Target, Immunity protein 53 from Cohaesibacter: MNVSKIEAWFKDRCDGDWEHQGGITIETTDNPGWYILIEFDDLKHGVDSTIKERNILRSDSDFIMFNYQKEAQSLEISCGVNNLSEALEIFLGLED

Starting antibody Fv: VH: DVQLQESGPGLVKPSQSLSLTCTVTGYSNTSRYRLNWIRQFPGNKLEWMGYISPSGRLLYNPSLKSRISITRDTSKNQFFLQLNSVTTEDTATYYCAITRRMIMYWGQGTLVTVSA VL: DIVLTQSPTIMSVSPGEKVTLTCSASSSDIGNSIYWYQQKPGSSPKVWIYSATMLASGVPARFSGSGSGTSYSLTISSMEAEDAASYFCLQYSSFPLTFGGGTKLELK

Co-folded model of the target and the binder:
């Protein structure tokens, strides 16, 4: 996973307004693993609601779970400790 | 280690406003989490009332429509509920909760009785 | 709104018996976004099972979660006295977030 893809995603969506009330939060979890919250603007950004069909469960430590919430204009991702890059690539592939 | 504590009046008259404060301790920054209010009616039915998101976005249960207002003060690790035009049907135990990674961590709850 | 139905409302179980609590959803589009909360009298709900199958920290191994589509379950392999409580399911797939009506599990 090249971090510049995340940078490009964010840069392409900045309009002087959205980035003050939306964006991406990435944090570690104590399970361990990663949690990602993406808050988007449906009028400016599309998120494919079928992303939850891309959920992956290989083991307790090798998983990716997508939770798309149209009403909240948000996508939440939980994943295992080694799944951060894979999860973001899936997300970016659906956005692109 | 996270502790949430609700505070506010336990008795409110019909047609007035219910105002509650949630104080969060054990975290250095609550602005990273969804901050929710939930209530539990007599008979134990639970209702999610709404939240304020990390970016400050509000989402309310449609059942409460324009009666509800949620605000926060991140410098004090506090967030607030206001419920307007209450009736006796708003009598419930009110909980604040933070959502961390889609899991809710609940406060201790405070009973609010609405009666004349 | 997604309606979650928990039946029965009250269940009495002898020590050592297997317990299965069910949560039925009005939508098949919930996936793993079902969460179980345990509530003892006088206390607030505590997360017990998250993402349909994952045990919260400190939850005894006798608990398990399962299900998909419209049917989800919380199972206790062998009932213990400390397991007596009310159990609520929550869907976190669609807003408003909604809870089941709860099942009160009693020790007989």
């Amino acid at each position: 996973m090249n971090v510049s893809k995340i940078e490009a995603w964010f840069k392409d969506r900045c309009d002087g307004d959205w980035e003050h009330q939306g964006g991406i939060t990435i944090e570690t979890t104590d399970n361990p693993g990663w949690y990602i919250l993406i808050e988007f603007d449906d009028l400016k950004h599309g998120v494919d609601s079928t992303i939850k069909e891309r959920n992956i469960l290989r083991s307790d430590s090798d998983f990716i779970m997508f939770n798309y919430q149209k009403e909240a204009q948000s996508l939440e991702i939980s994943c295992g400790v080694n799944n951060l890059s894979e999860a973001l690539e899936i997300f970016l592939g659906l956005e692109d | 280690d996270v502790q949430l504590q609700e505070s506010g009046p336990g008795l409110v008259k019909p047609s007035q406003s219910l105002s509650l404060t949630c104080t969060v301790t054990g975290y250095s920054n609550t602005s990273r989490y969804r901050l929710n209010w939930i209530r539990q009616f007599p008979g134990n039915k639970l209702e999610w009332m709404g939240y304020i998101s990390p970016s400050g976005r509000l989402l309310y249960n449609p059942s409460l429509k324009s009666r509800i207002s949620i605000t926060r003060d991140t410098s004090k690790n506090q967030f607030f509920l206001q419920l307007n035009s209450v009736t006796t049907e708003d009598t419930a135990t009110y909980y604040c909760a933070i959502t961390r990674r889609m899991i809710m961590y609940w406060g201790q709850g405070t009973l609010v009785t609405v009666s004349a | 709104d997604i309606v979650l139905t928990q039946s029965p409302t009250i269940m009495s179980v002898s020590p050592g018996e297997k317990v299965t609590l069910t949560c039925s959803a009005s939508s098949s589009d919930i996936g793993n976004s079902i969460y179980w909360y345990q509530q003892k009298p006088g206390s607030s709900p505590k997360v017990w099972i998250y993402s349909a199958t994952m045990l919260a920290s400190g939850v005894p191994a006798r608990f398990s979660g399962s299900g998909s589509g419209t049917s989800y379950s919380l199972t206790i392999s062998s009932m213990e006295a400390e397991d007596a409580a009310s159990y609520f399911c929550l869907q976190y797939s669609s807003f408003p977030l909604t809870f089941g009506g709860g099942t009160k599990l009693e020790l007989k």

The site lies mainly on the target's strands and takes in nearby loops and helical residues. It mixes acidic side chains, including Glu27, Glu39 and Glu76, with the amides of Asn67 and Gln69 and less polar residues such as Tyr35 and Ala72.

Binder residues are marked VH or VL, and unmarked residues belong to the target. Numbering runs sequentially along each chain rather than following an antibody scheme. All structures and outcomes here come from prediction, not from measurement.

## Step 1: VH 53 and VL 95

Problem: What does VH S53K + VL F95S, in CDR-H2 and CDR-L3, do to the starting design?

Solution: The pair is predicted to diminish binding. In the parent sequence, meaning the best design so far, VH Ser53 hydrogen-bonds to Glu39, and VL Phe95 rests against Gln69, Glu71 and Ala72. The variant cannot be placed reliably, but lysine may crowd the first site while serine leaves the second underfilled.

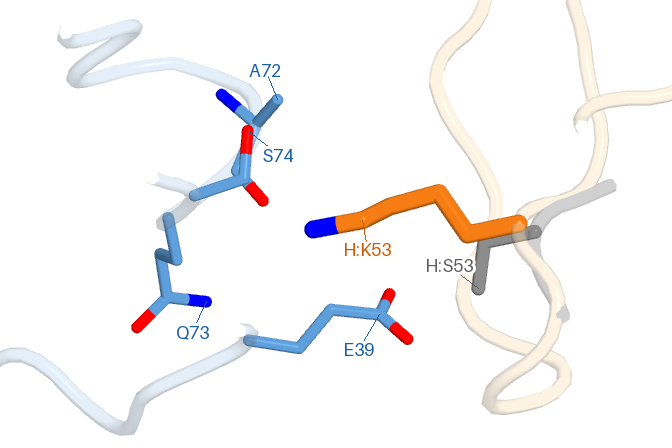
VH S53K is overlaid on the parent pose near Glu39 and Ser74, with the old side chain gray, the new one orange and target residues blue. Each close-up shows one of several predicted models, with close polar atoms joined by dashes; the discussion ignores those that don't recur across predictions.

## Step 2: VH 34 and VH 59

Problem: How does VH R34K + VH L59I, in CDR-H1 and CDR-H2, fare?

Solution: It underperforms in silico. VH Arg34 forms a salt bridge with Glu76 and hydrogen bonds with Gln69 and Ser74, while VH Leu59 contacts Glu71 and Ala72. No dependable pose emerges. Lysine keeps the charge but may not reach all of arginine's partners, although neither replacement is tested alone.

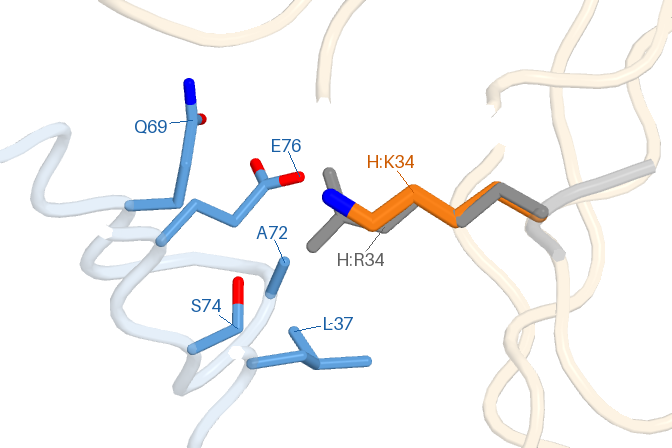
VH R34K is shown with Gln69, Ser74 and Glu76.

## Step 3: VH 57 and VL 33

Problem: What follows from VH R57Y + VL S33T, in CDR-H2 and CDR-L1?

Solution: The modelled interaction gets weaker. VH Arg57 hydrogen-bonds to the backbone of Gln21, Phe40 and Gln73, whereas VL Ser33 only grazes Asn67. The new contacts are uncertain, but tyrosine's single hydroxyl probably cannot replace arginine's several donors.

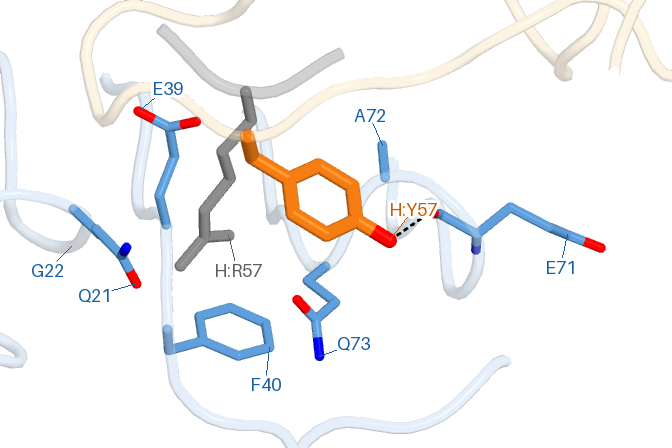
VH R57Y appears among Gln21, Glu39, Phe40 and Gln73.

## Step 4: VL 54

Problem: Does VL M54F, in CDR-L2, change the prediction?

Solution: It is predicted to boost binding. VL Met54 has no consistent partner, but VL Phe54 meets Phe63, suggesting that a rigid ring suits this aromatic surface better than a flexible chain. Elsewhere, VH Arg101 trades its salt bridge with Asp30 for one with Glu27 and bonds to the Thr28 backbone. VH Met102 gains contact with Tyr35, while VH Arg57 loses its packing against Glu39. VL M54F joins the parent sequence.

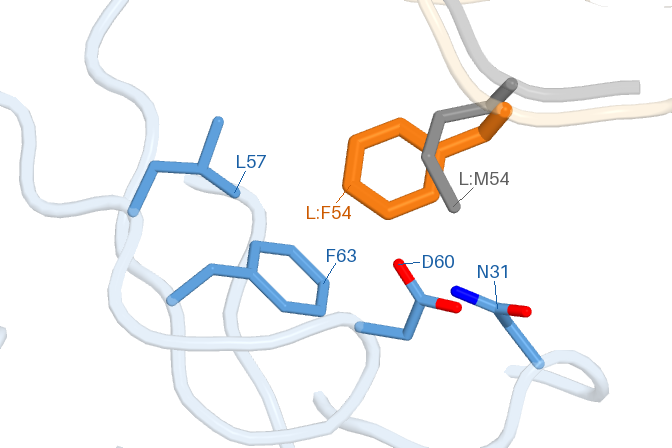
VL M54F is shown with Leu57, Asp60 and Phe63.

## Step 5: VL 92

Problem: What is the effect of VL Y92H in CDR-L3?

Solution: This replacement is expected to hurt. VL Tyr92 uses its backbone to hydrogen-bond with Asn67 and Gln69. Histidine could in principle do the same, and without a trustworthy pose the contacts do not explain the decline.

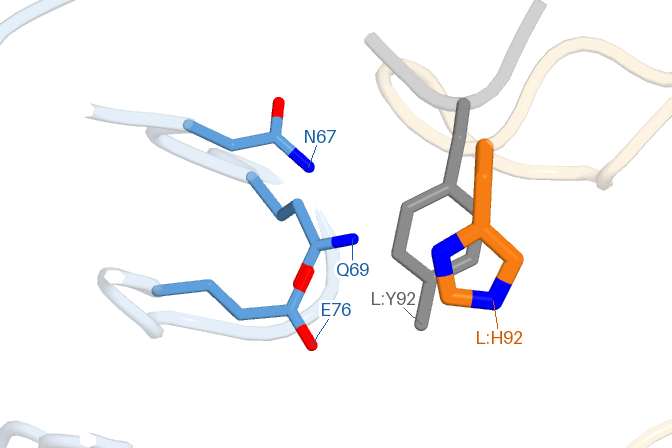
VL Y92H appears beside Asn67, Gln69 and Glu76.

## Step 6: VL 50

Problem: How does the framework replacement VL Y50K compare with the parent sequence?

Solution: Lysine underperforms in silico. VL Tyr50 hydrogen-bonds to Asn31 in a target loop. The variant's placement is unresolved, but a flexible lysine may fail to hold a donor where the ring holds its hydroxyl.

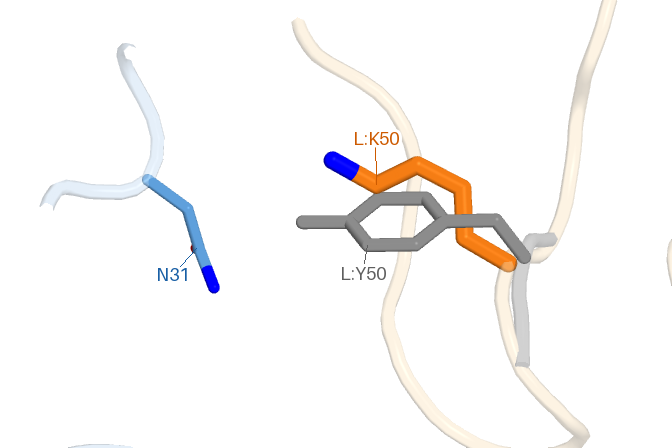
VL Y50K is laid onto the parent pose beside Asn31.

## Step 7: VL 29 and VL 92

Problem: What happens with VL D29L + VL Y92F, in CDR-L1 and CDR-L3?

Solution: The modelled interaction gets much weaker, and no reliable pose results. Leucine cannot keep the salt bridge between VL Asp29 and Lys52, a plausible cost. VL Tyr92 bonds through its backbone, yet step 5 suggests that its side chain matters too, so losing the hydroxyl may contribute.

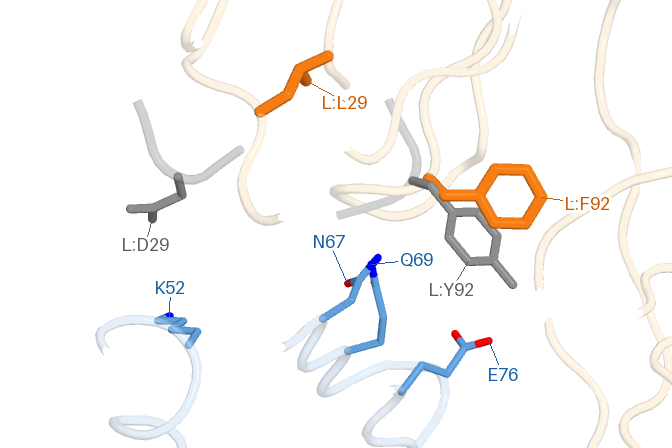
VL D29L + VL Y92F is shown with Lys52, Asn67 and Gln69.

## Step 8: VH 34 and VL 95

Problem: How does the design respond to VH R34P + VL F95L?

Solution: These replacements are predicted to diminish binding. Proline cannot reproduce the bonds from VH Arg34 to Gln69, Ser74 and Glu76, and it may distort the backbone. VL Phe95 only brushes Glu71 in the current parent sequence. That makes the lost arginine the likelier cause, though there is no firm pose to check.

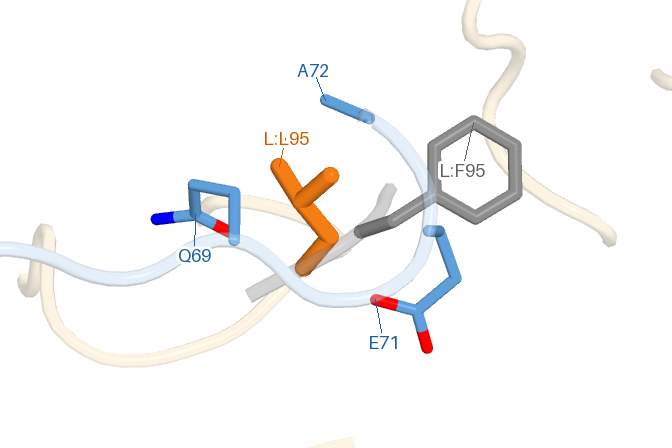
VL F95L appears near Gln69, Glu71 and Ala72.

## Step 9: VH 53 and VH 101

Problem: What does VH S53R + VH R101T, in CDR-H2 and CDR-H3, bring?

Solution: The combination is expected to hurt. VH Arg101 pairs with Glu27, bonds to the Thr28 backbone and lies against Thr29 and Tyr35. Threonine is uncharged and probably too short for that work. Replacing VH Ser53 may also disturb its bond to Glu39, but the variant's geometry is uncertain.

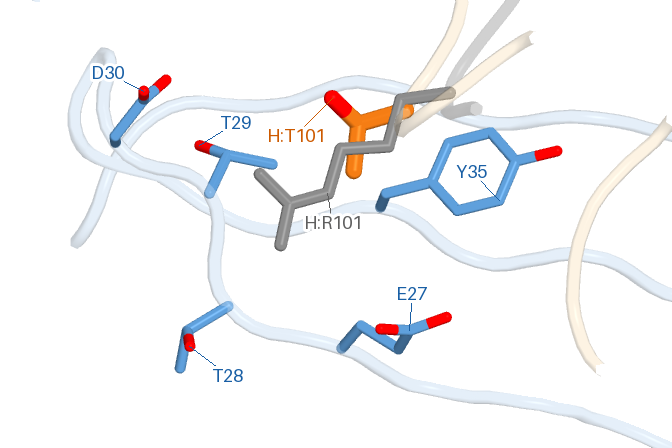
VH R101T is shown with Glu27, Thr28, Thr29 and Tyr35.

## Step 10: VH 57 and VH 59

Problem: How does VH R57S + VH L59F, both in CDR-H2, perform?

Solution: It underperforms in silico by a wide margin. VH Arg57 bonds to the backbone of Phe40 and Gln73, and VH Leu59 sits against Glu71 and Ala72. Serine may be too short and phenylalanine too bulky, though no convincing pose confirms either idea.

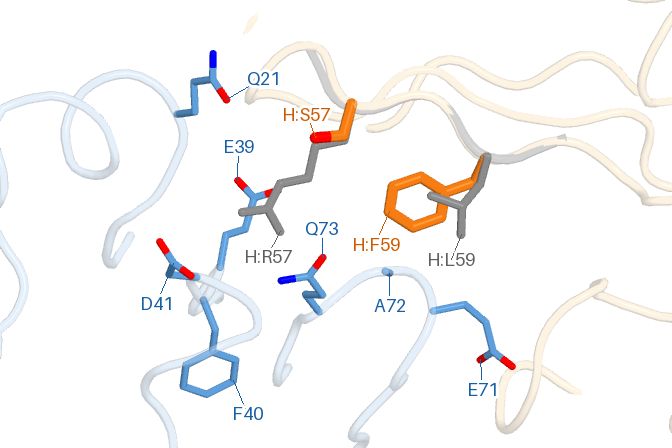
VH R57S + VH L59F is overlaid on the parent pose near Phe40, Glu71, Ala72 and Gln73.

## Step 11: VL 54

Problem: What comes of adding a hydroxyl with VL F54Y?

Solution: The modelled interaction weakens. VL Phe54 lies against Phe63, while the tyrosine variant has no well-defined placement. Its hydroxyl may have to shed water without finding a partner. Together with step 4, this suggests a preference for a nonpolar ring.

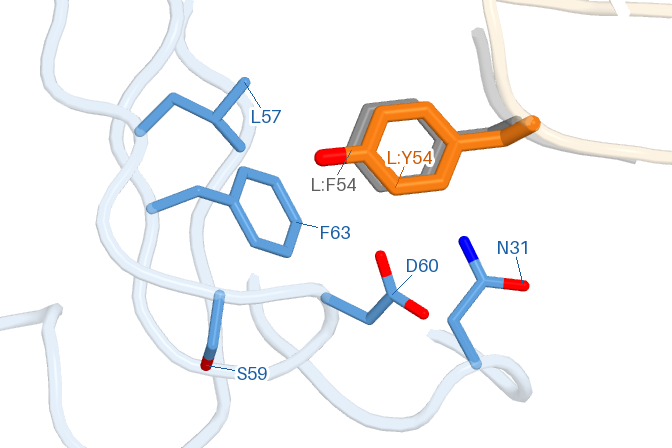
VL F54Y appears with Leu57, Asp60 and Phe63.

## Step 12: VH 59

Problem: What does VH L59K do on its own?

Solution: It is predicted to diminish binding sharply. VH Leu59 contacts Glu71 and Ala72, and although lysine might seem a natural partner for Glu71, the variant finds no dependable pose. The position probably calls for compact nonpolar packing rather than charge.

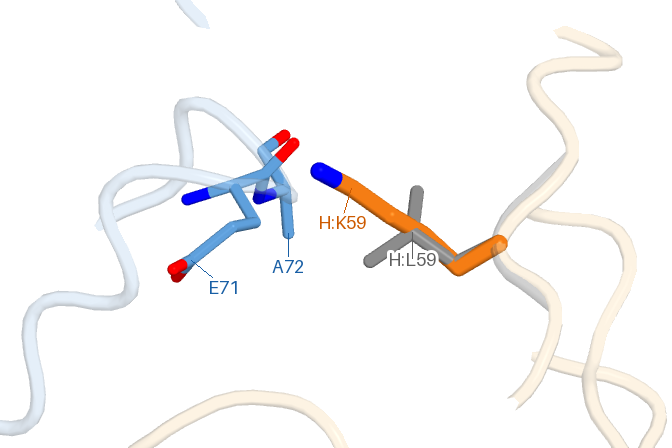
VH L59K is laid onto the parent pose beside Glu71 and Ala72.

## Step 13: VH 59 and VL 92

Problem: Where does VH L59I + VL Y92N lead?

Solution: The pair outperforms the parent sequence in silico. VH Ile59 preserves the packing against Glu71 and Ala72. VL Asn92 keeps both backbone bonds, to Asn67 and Gln69, and adds a side-chain hydrogen bond to Gln69. The VL Gly31 backbone gains a bond to Asn55, while bonds are lost from VH Arg34 to Gln69, VH Ser53 to Glu39 and VH Ser55 to the Gln21 backbone.

A small amide may meet Gln69 better than the rings tried at VL 92, but neither replacement can be credited separately. Both are carried forward.

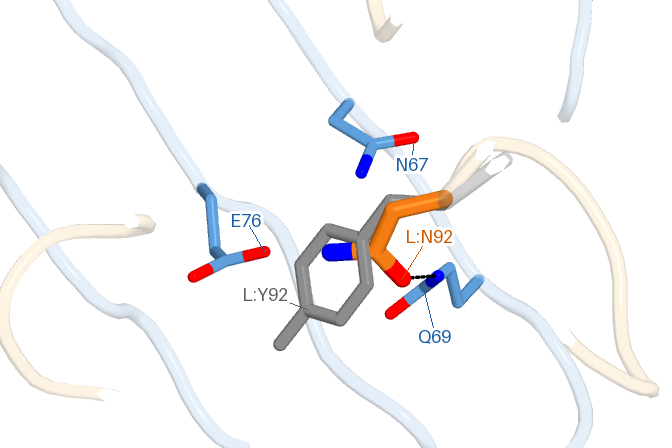
VL Y92N is shown with Asn67, Gln69 and Glu76.

## Step 14: VH 102 and VL 33

Problem: What is the result of VH M102R + VL S33A, in CDR-H3 and CDR-L1?

Solution: This pair is expected to hurt considerably. VH Met102 nestles against Tyr35 and Glu76, while VL Ser33 makes only slight contact with Asn67. The new arrangement is unresolved. Arginine may fit methionine's space poorly despite the nearby acid, and alanine removes a potential hydrogen-bonding group.

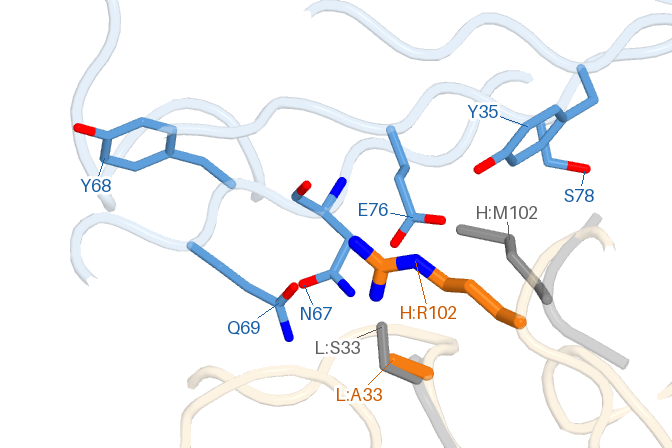
VH M102R + VL S33A is overlaid on the parent pose near Tyr35, Asn67 and Glu76.

## Step 15: VH 51

Problem: How does a larger ring fare in CDR-H2, with VH Y51W?

Solution: Predicted binding is essentially unchanged. Either ring only skims Gln69 and Ala72. Contacts appear elsewhere, from VH Arg34 to Gln69, VH Met102 to Ser78 and VL Ser33 to Asn67, but bring no clear advantage. The parent sequence keeps VH Tyr51.

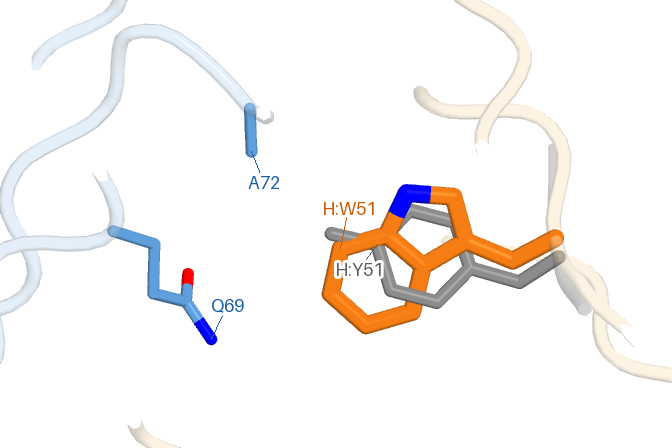
VH Y51W appears beside Gln69 and Ala72.

## Step 16: VL 32

Problem: What effect does VL N32Y have in CDR-L1?

Solution: The modelled interaction gets much stronger. VL Asn32 hardly reaches Met65, whereas VL Tyr32 lies across Asn55, Leu57 and Met65. The broad ring probably covers nonpolar surface that asparagine leaves exposed. VL Phe54 also gains contact with Met65, and hydrogen bonds form from VL Ser33 to Asn67 and VH Arg57 to Gln73. Those from VL Gly31 to Asn55 and VH Arg57 to the Ala72 backbone disappear. The replacement is kept.

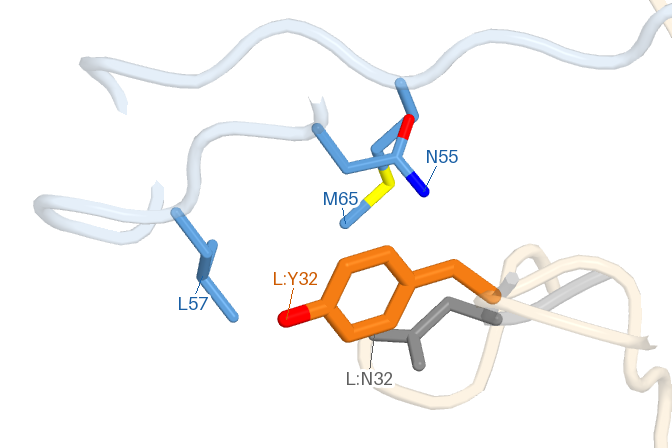
VL N32Y is shown with Asn55, Leu57 and Met65.

## What the target favors

The best design carries VH L59I + VL N32Y + VL M54F + VL Y92N. It far outperforms the starting design in silico, and its interface is predicted with moderate confidence.

Final sequence: VH: DVQLQESGPGLVKPSQSLSLTCTVTGYSNTSRYRLNWIRQFPGNKLEWMGYISPSGRLIYNPSLKSRISITRDTSKNQFFLQLNSVTTEDTATYYCAITRRMIMYWGQGTLVTVSA VL: DIVLTQSPTIMSVSPGEKVTLTCSASSSDIGYSIYWYQQKPGSSPKVWIYSATFLASGVPARFSGSGSGTSYSLTISSMEAEDAASYFCLQNSSFPLTFGGGTKLELK

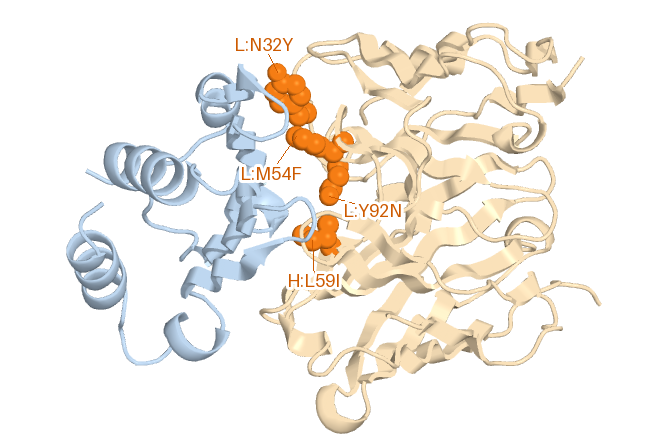
The final complex has the target in pale blue, the binder in pale orange and side chains that differ from the start as orange spheres.

The predictions favor aromatic rings over the target's Leu57, Phe63 and Met65 surface: tyrosine at VL 32 and phenylalanine at VL 54, each supported by a single replacement. They also favor keeping arginine at VH 34 and VH 101, opposite Glu76 and Glu27, and at VH 57 beside Gln73, although that evidence comes from paired replacements.

Small polar side chains supply further modelled hydrogen bonds, from VH Ser55 to Glu39, VL Ser33 to Asn67 and VL Asn92 to Gln69. Nonpolar ones complete the packing, with VH Ile59 and VL Phe95 near Glu71 and VH Met102 against Tyr35.

The predictions argue against shortening those arginines, adding a hydroxyl at VL 54, or introducing histidine at VL 92 or lysine at VL 50. They also discourage putting a positive charge at a packing position such as VH 59, and possibly VH 102, merely because a glutamate lies nearby.